Designing a minibinder against a pyruvate/ketoisovalerate oxidoreductase domain

This site asks a binder to satisfy exposed backbone hydrogen-bonding groups while covering nonpolar patches that lie among charged side chains. It spans helices, strands and loops of a pyruvate/ketoisovalerate oxidoreductase catalytic domain-containing protein from Eubacteriales.

Target sequence: MKEPLNLIITGVGGQGNILVSEILAKSAAAVGYKVTVGESYGMSQRGGSVSSHIRLSRKLLYGPIIPSGCADVIVCFEPVEAVRTVLEFGSRGTNVIVNPRPVYPVGVLMGKDKYPDIDIMLGKLNEISAQVFIIESTNIATQAGNPVVQNIVMAGALAGIGYLSIPKETFERIIRLAVPEKNLSLNLKAFCMGYDVAQSFRSNRNN

Starting binder, 75 residues: REINFKAYQDNPDKSSDDEQIVKFPLADFDVEVTAKATDGILEVDFTLRESEDGKTWLLEVDGKTYTYPASKFKF

In silico complex, binder last:
């Protein structure tokens, strides 16, 4: 595994970025990683962008912000934010996990601006990064019971892709500690559904 | 420039939820800090500031400040 492993979890405000970064960081720590989580704001002018820079190492703690061009994995809850994040922090070696559902900024909703065509944005991601895994996490979360848990579906997908040497059950244990009991069944179902979808990508890729 | 960040590592005493003084391996040396322990995980809050001339970084933790040349910090 690369040292450090540099991950970014990003999206727009209200999409649950902080909870996913906490779950990932604690799950990695539980299996012996030293983890740094830095929060970065203003990556996007629209929707109050929130990005978590997460750096994993078996040996030491790295600085809180990933250097330009050095992201290994980007998990993004919004497609335009995915492109912006790869352009600043990614490279052609960067793998992307993206929810393709747009979150329209106010200028678009008021008819002043145009949101880019999603197929063009996804094509751009393929040009500027390594592998792009499209996870319909809002739809999967709705099937699990509530679209609000699309963030946890994306955490499950990250776990299931296999970039991390972190057991599924470690993620599930941390979720049990991080999420109120009334919401636990929903969040665990969402996590497992995202995990299973991403596992299918691994099987196709390896075979 | 000022960055608040968190660091996490495994708690070697997994049964303890008591606050602990532990070493966190940062850059070229260990930093002894008081870490919050919860469910087998140690957590510490840090603040990192860049000096005005950009030649040093100031790391603040546990009421202490450590100064590093910028060349020693792995971002």
């Amino acid at each position: 595994m690369k040292e450090p492993l540099n991950l970014i979890i990003t999206g727009v405000g209200g999409q649950g970025n902080i909870l996913v970064s906490e779950i990932l960081a604690k799950s990695a720590a539980a299996v012996g990683y030293k983890v740094t989580v830095g929060e970065s704001y203003g990556m996007s002018q629209r929707g109050g962008s929130v990005s978590s820079h997460i750096r994993l190492s078996r040996k030491l703690l790295y600085g809180p912000i990933i250097p330009s061009g050095c992201a290994d994995v980007i998990v993004c809850f919004e497609p335009v934010e995915a492109v912006r994040t790869v352009l600043e922090f990614g490279s052609r070696g960067t793998n992307v996990i993206v929810n393709p559902r747009p979150v329209y900024p106010v200028g678009v909703l008021m008819g002043k601006d145009k949101y880019p065509d999603i197929d063009i944005m996804l094509g751009k991601l393929n040009e500027i990064s390594a592998q792009v895994f499209i996870i319909e996490s809002t739809n999967i979360a709705t099937q699990a019971g509530n679209p609000v848990v699309q963030n946890i579906v994306m955490a499950g997908a990250l776990a299931g892709i296999g970039y991390l040497s972190i057991p599924k059950e470690t993620f599930e244990r941390i979720i049990r500690l991080a999420v109120p009991e009334k919401n636990l069944s929903l969040n665990l179902k969402a996590f497992c559904m995202g995990y299973d979808v991403a596992q299918s990508f691994r099987s196709n890729r390896n075979n | 420039r000022e960055i608040n960040f968190k660091a996490y590592q495994d708690n070697p005493d997994k049964s303890s939820d008591d606050e602990q003084i532990v070493k966190f391996p940062l850059a070229d040396f260990d930093v002894e800090v008081t870490a919050k322990a919860t469910d087998g995980i140690l957590e510490v809050d840090f603040t990192l500031r860049e000096s005005e001339d950009g030649k040093t970084w100031l790391l603040e933790v546990d009421g202490k400040t450590y100064t590093y040349p910028a060349s020693k910090f792995k971002f």

All structures and binding outcomes here are computed, not measured. Each candidate makes one or more swaps in the current lead, initially the starting binder, and is compared with it. Swaps carry forward only where stated.

1. Glu50→Leu changes a residue in the binder's fourth strand that has no steady target contact. Predicted affinity turns out about the same. Leucine makes no lasting contact either, which probably explains the indifference.

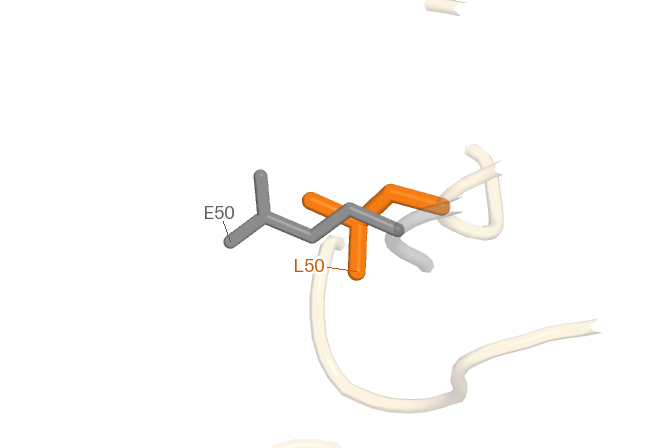
Glu50→Leu, with the old side chain gray and the new orange; target residues, blue in close-ups, are too distant to appear. The close-ups each come from a single predicted structure, whose polar contacts are dashed; the text goes by what most predictions agree on, which may be fewer bonds.

2. Tyr8→Glu comes with Leu48→Gly. Binder Tyr8, in the first strand, lies against target Ala25, Lys26, Val35 and Val37 and pairs its backbone with Val35; binder Leu48 touches target Pro64. The model suggests that these swaps lower affinity. Glutamate keeps only the backbone bond and Lys26, and glycine loses Pro64. Either loss of nonpolar contact could be responsible.

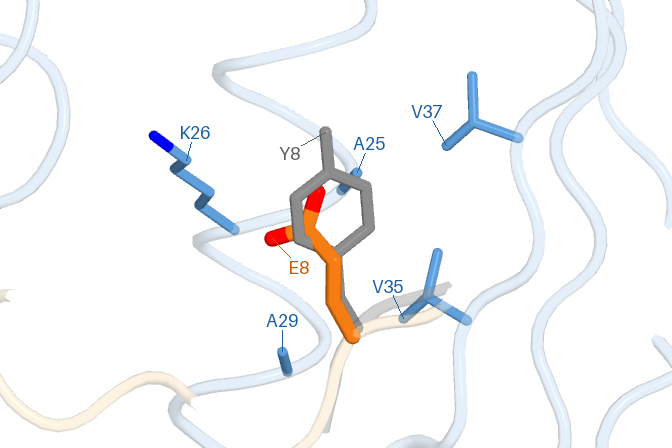
Tyr8→Glu beside target Ala25, Lys26, Val35 and Val37.

3. Asp39→Asn neutralizes a binder loop residue resting on target Leu177. Modelled against the target, it shows essentially no change in affinity. The similarly sized asparagine keeps the contact, which apparently needs no charge.

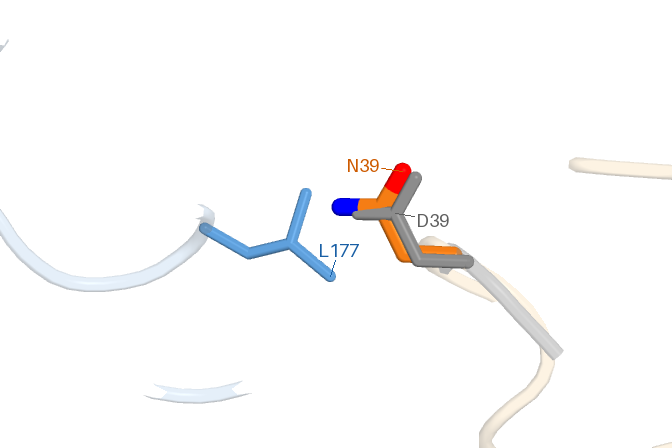
Asp39→Asn beside target Leu177.

4. Glu43→Tyr replaces a fourth-strand residue that grazes target Lys26. Predicted binding is preserved. The ring finds no steady partner, and the original contact was probably too marginal to be missed.

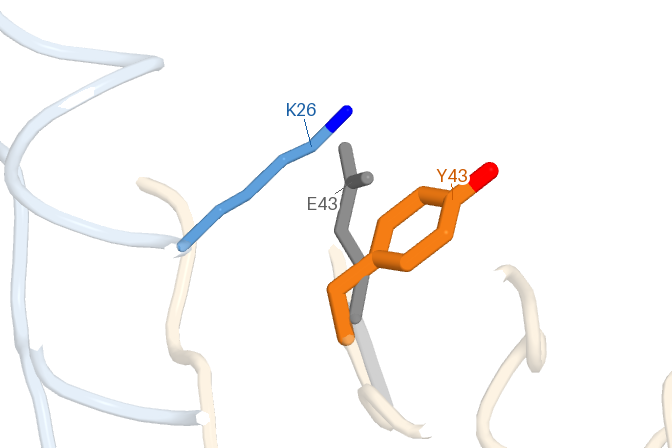
Glu43→Tyr beside target Lys26.

5. Tyr8→Arg accompanies Phe75→Val. Binder Tyr8 spans the target's helix and strand, while the binder's terminal Phe75 hydrogen-bonds through its backbone to target Arg55 and meets Gly63, Pro64 and Pro67. The pair is predicted to be affinity-lowering. Arginine keeps the backbone bond but stops packing against target Val35 and Val37, and the shortened terminal side chain only brushes the target. Losing either ring could explain the result.

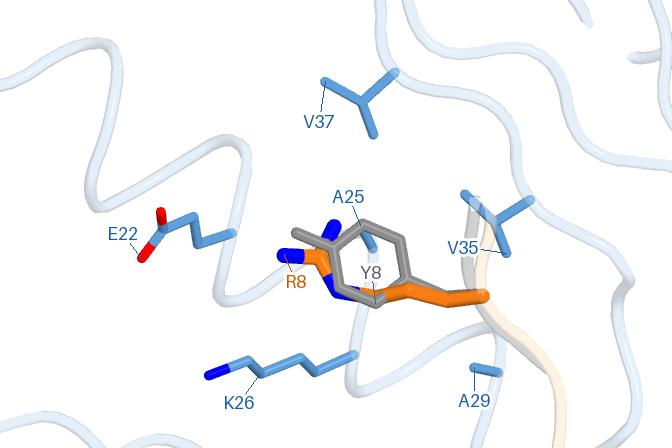
Tyr8→Arg beside target Glu22, Ala25, Lys26, Val35 and Val37.

6. Lys6→Thr alters a first-strand residue whose backbone pairs with target Val37. The prediction: no real change in binding. Threonine retains that hydrogen bond, which involves no side-chain atoms.

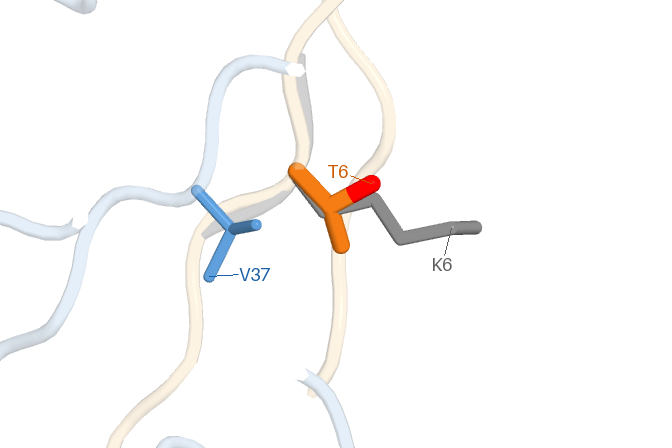
Lys6→Thr beside target Val37.

7. Lys6→Leu and Tyr8→Trp change the residues that pair with target Val37 and Val35, enlarging the ring next to target Ala25 and Lys26. Computed affinity turns out lower. Both keep their partners, so the contacts do not explain the drop. Tryptophan may fit less comfortably, but leucine could also contribute.

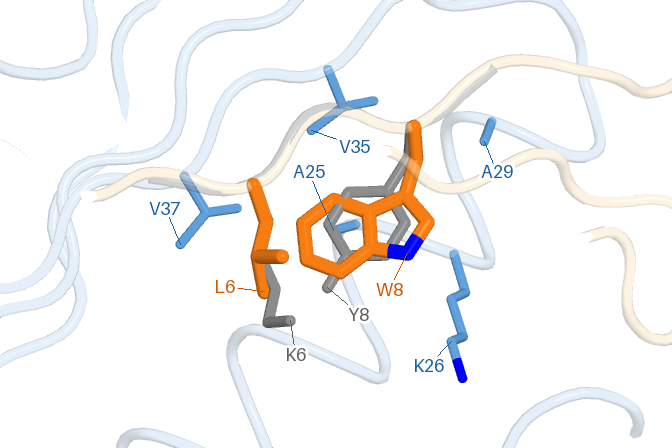
Tyr8→Trp and Lys6→Leu beside target Ala25, Lys26, Val35 and Val37.

8. Asp10→Gln comes with Pro69→Ala. Binder Asp10, in the first strand, skims target Ala29 and Ala30; binder Pro69, in the sixth, has no steady contact. The model puts affinity higher than before, and this candidate becomes the current lead. Glutamine rests on target Ala30 and hydrogen-bonds to its backbone, while binder Glu43 gains a salt bridge to target Lys26. A longer side chain that can donate a hydrogen bond plausibly suits this helix end. Binder Ala69 stays off the target but might steady its strand, so the credit cannot be assigned.

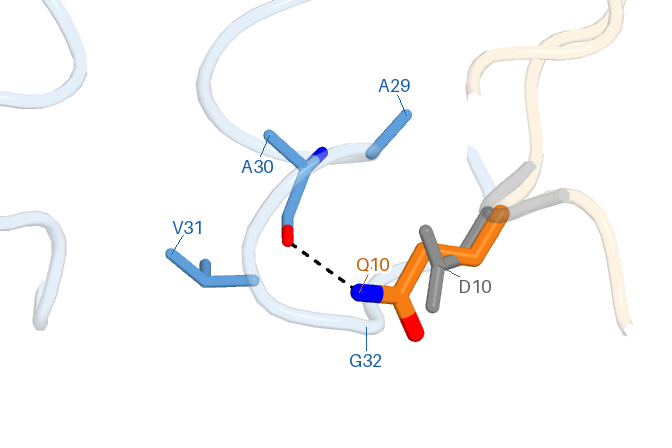
Asp10→Gln beside target Ala29, Ala30, Val31 and Gly32.

9. Asp39→Tyr replaces a residue that, in the current lead, touches target Leu177 and forms a salt bridge with Arg173. Modelled against the target, it brings no clear change in affinity. Tyrosine keeps Leu177 without the bridge, and the binder's tail loses some packing against target Tyr62 and Gly63. The bridge appears dispensable.

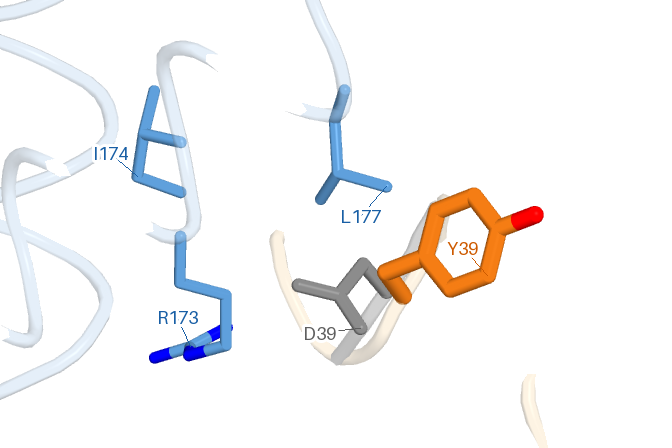
Asp39→Tyr beside target Arg173, Ile174 and Leu177.

10. Gln10→Ala and Asp39→Asn alter the side chains bonded to target Ala30 and Arg173. Binding is predicted to be preserved. Both bonds disappear: alanine only grazes target Ala29, and asparagine retains target Leu177. This cautions against crediting candidate 8 to the glutamine hydrogen bond alone; removing the aspartate or proline may have mattered.

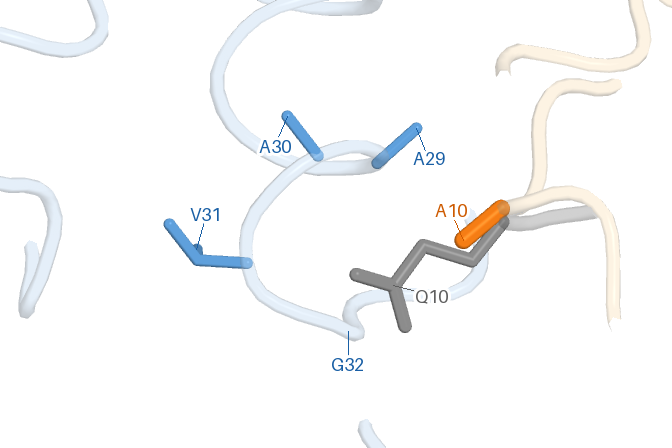
Gln10→Ala beside target Ala29, Ala30, Val31 and Gly32.

11. Thr38→Glu adds charge at a binder loop position with no lasting target contact. The model classes it as affinity-preserving. Glutamate also finds no partner and probably faces solvent.

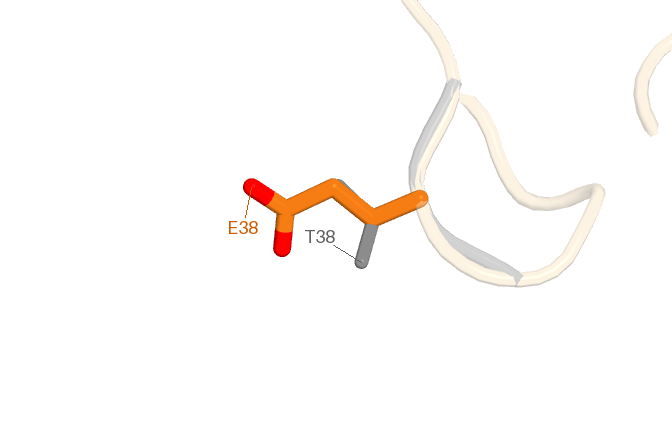
Thr38→Glu, with no target residue near enough to draw.

12. Phe73→Leu shrinks a tail residue lightly touching target Gly63. The prediction: much the same binding. That contact vanishes, suggesting it contributed little.

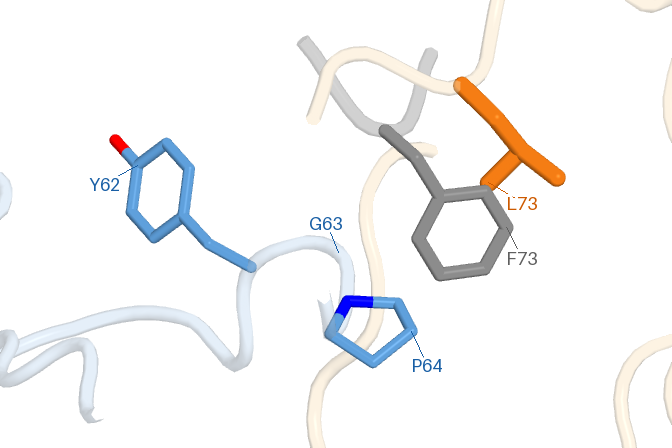
Phe73→Leu beside target Tyr62, Gly63 and Pro64.

13. Tyr8→Lys removes the ring covering target Ala25, Lys26, Val35 and Val37. Predicted affinity turns out lower. Lysine keeps the backbone bond and forms a salt bridge with target Glu22, but no longer packs against either valine. Binder Ile41 also loses target Ala30, and binder Glu43 its bridge to target Lys26. The new charge pair seems a poor exchange for nonpolar coverage.

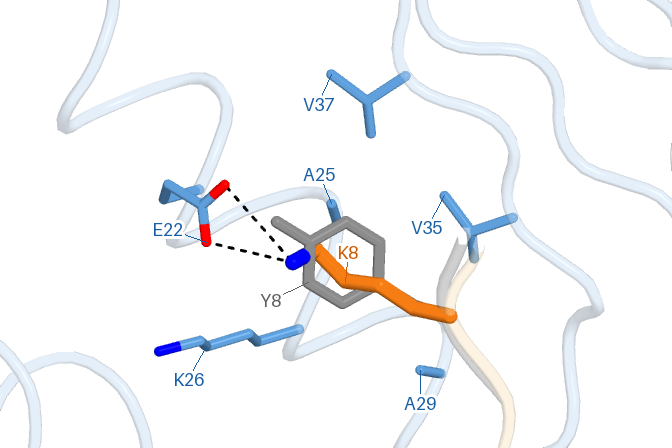
Tyr8→Lys beside target Glu22, Ala25, Lys26, Val35 and Val37.

14. Leu48→Tyr and Phe75→Tyr change two residues touching target Pro64, with the latter now also meeting target Gly63 and Ile65. The model suggests that affinity falls. Binder Tyr48 has no steady contact, and binder Tyr75 shifts to target Tyr62, which binder Lys74 loses. Larger, more polar side chains may fit poorly around the proline, though neither swap is tested alone.

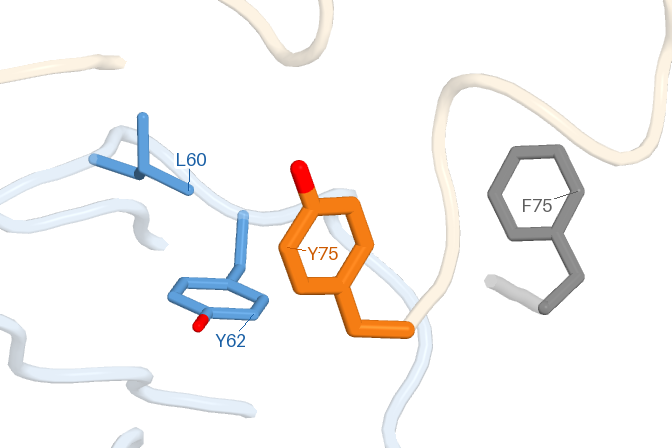
Phe75→Tyr beside target Leu60 and Tyr62, with the old binder laid onto the new pose.

15. Tyr8→Arg, now on its own, replaces the ring between the target's helix and strand. Modelled against the target, it shows a large loss in affinity. Arginine holds the backbone bond and target Ala25 and Lys26, but the packing against both valines goes, as does binder Glu43's salt bridge. As with lysine, a flexible charged chain apparently cannot replace a flat ring.

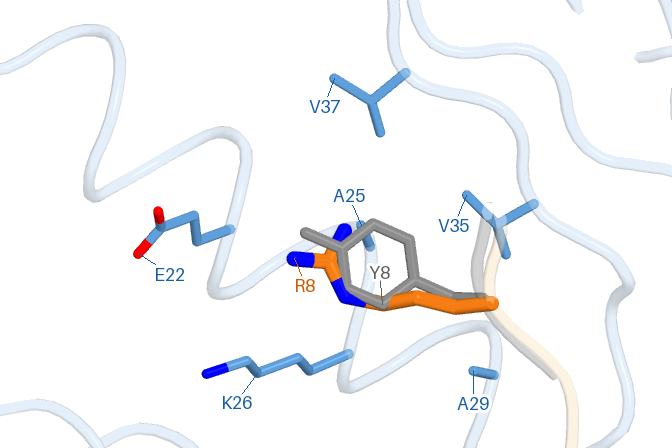
Tyr8→Arg beside target Glu22, Ala25, Lys26, Val35 and Val37.

16. Phe5→Lys accompanies Phe73→Leu. Binder Phe5, in the first strand, lies against target Thr36 and Pro64, and binder Phe73 brushes target Gly63. Predicted binding is greatly diminished. Lysine keeps only Pro64, and leucine has no steady contact. Binder Asn4 gains a backbone bond to target Glu39, but binder Pro25 and Leu26 lose their hold on target Leu61, and Pro25 also leaves target Lys34. Since Phe73→Leu alone was neutral, the likely cause is a charge at position 5 unsettling the wider interface.

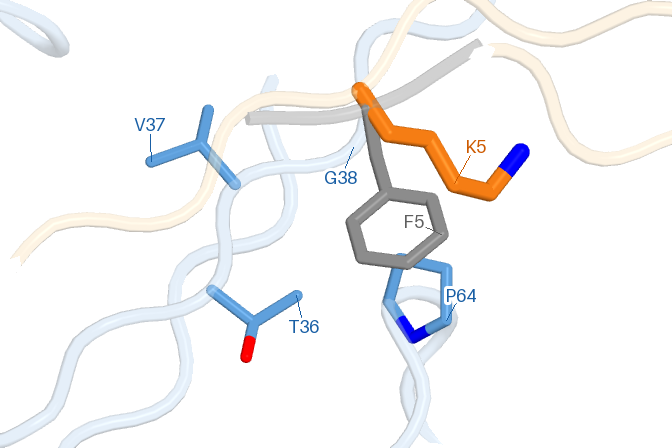
Phe5→Lys beside target Thr36, Val37, Gly38 and Pro64.

17. Leu26→Phe enlarges a second-strand residue touching target Leu61. The prediction: a better binder, which becomes the current lead. Phenylalanine has the same partner, and its broader face may cover that leucine more fully.

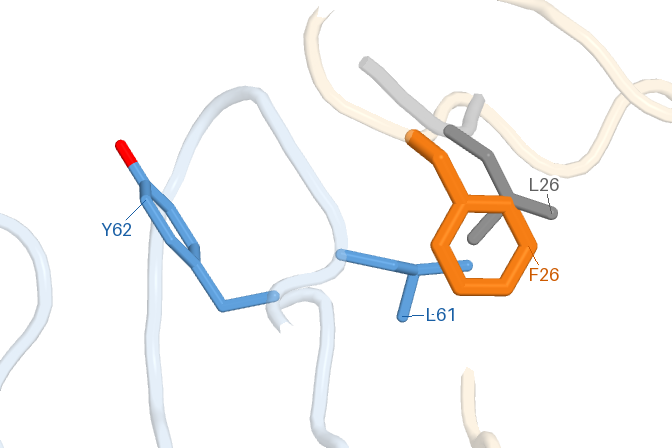
Leu26→Phe beside target Leu61 and Tyr62.

18. Phe29→Arg comes with Lys74→Pro. Binder Phe29, in the third strand, has no steady target contact, and binder Lys74 pairs its backbone with target Gly63. Computed affinity turns out higher, and both swaps are kept. Proline retains the bond and settles against target Tyr62, while binder Pro25 picks up target Leu60. Proline may stiffen the tail in a useful shape, although an indirect effect of the arginine, which stays off the target, cannot be excluded.

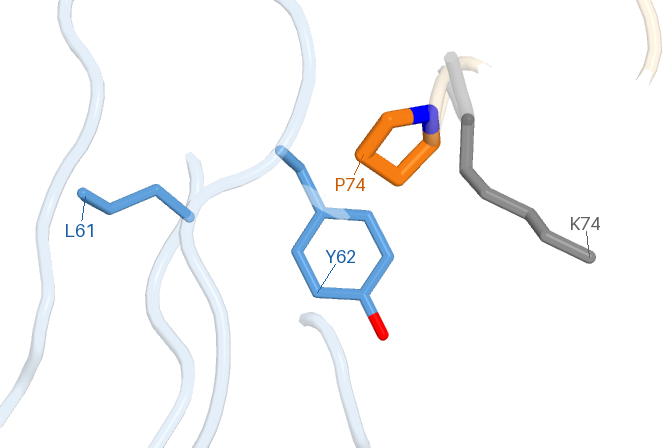
Lys74→Pro beside target Leu61 and Tyr62.

Candidate 18 is the best overall, carrying Asp10→Gln, Leu26→Phe, Phe29→Arg, Pro69→Ala and Lys74→Pro. It is predicted to bind far better than the start, and its interface is modelled with confidence.

Final sequence: REINFKAYQQNPDKSSDDEQIVKFPFADRDVEVTAKATDGILEVDFTLRESEDGKTWLLEVDGKTYTYAASKFPF

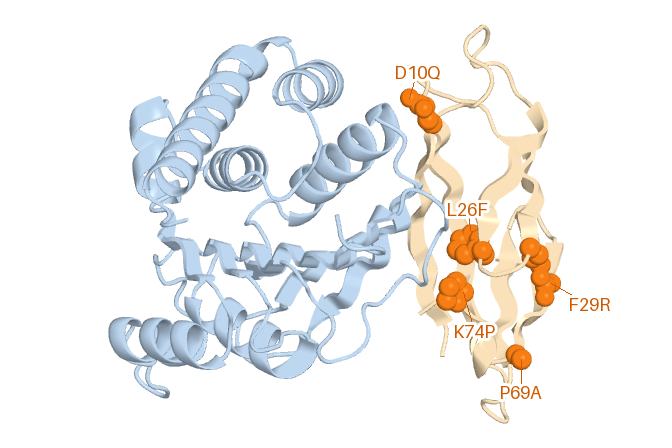
The final complex, with the target pale blue, the binder pale orange and side chains that differ from the start as orange spheres.

The predictions favor a binder held by backbone hydrogen bonds, from its positions 6, 8, 25 and 74 to target Val37, Val35, Leu61 and Gly63 respectively, with nonpolar side chains around them. Binder Tyr8 should cover the target's helix and adjacent valines, and binder Phe5 should span target Thr36 and Pro64. Phenylalanine is preferred to leucine at binder position 26, against target Leu61. Paired swaps give less direct support to binder Leu48 and Pro74, and to a neutral residue at position 10.

Binder positions 38, 39, 43, 50 and 73 tolerate the swaps tried, without predicted gain. The chief thing to avoid is a charged side chain in place of the ring at position 5 or 8, even one that offers a salt bridge. Extra bulk at positions 8, 48 and 75 also deserves caution, though it was tested only in combination.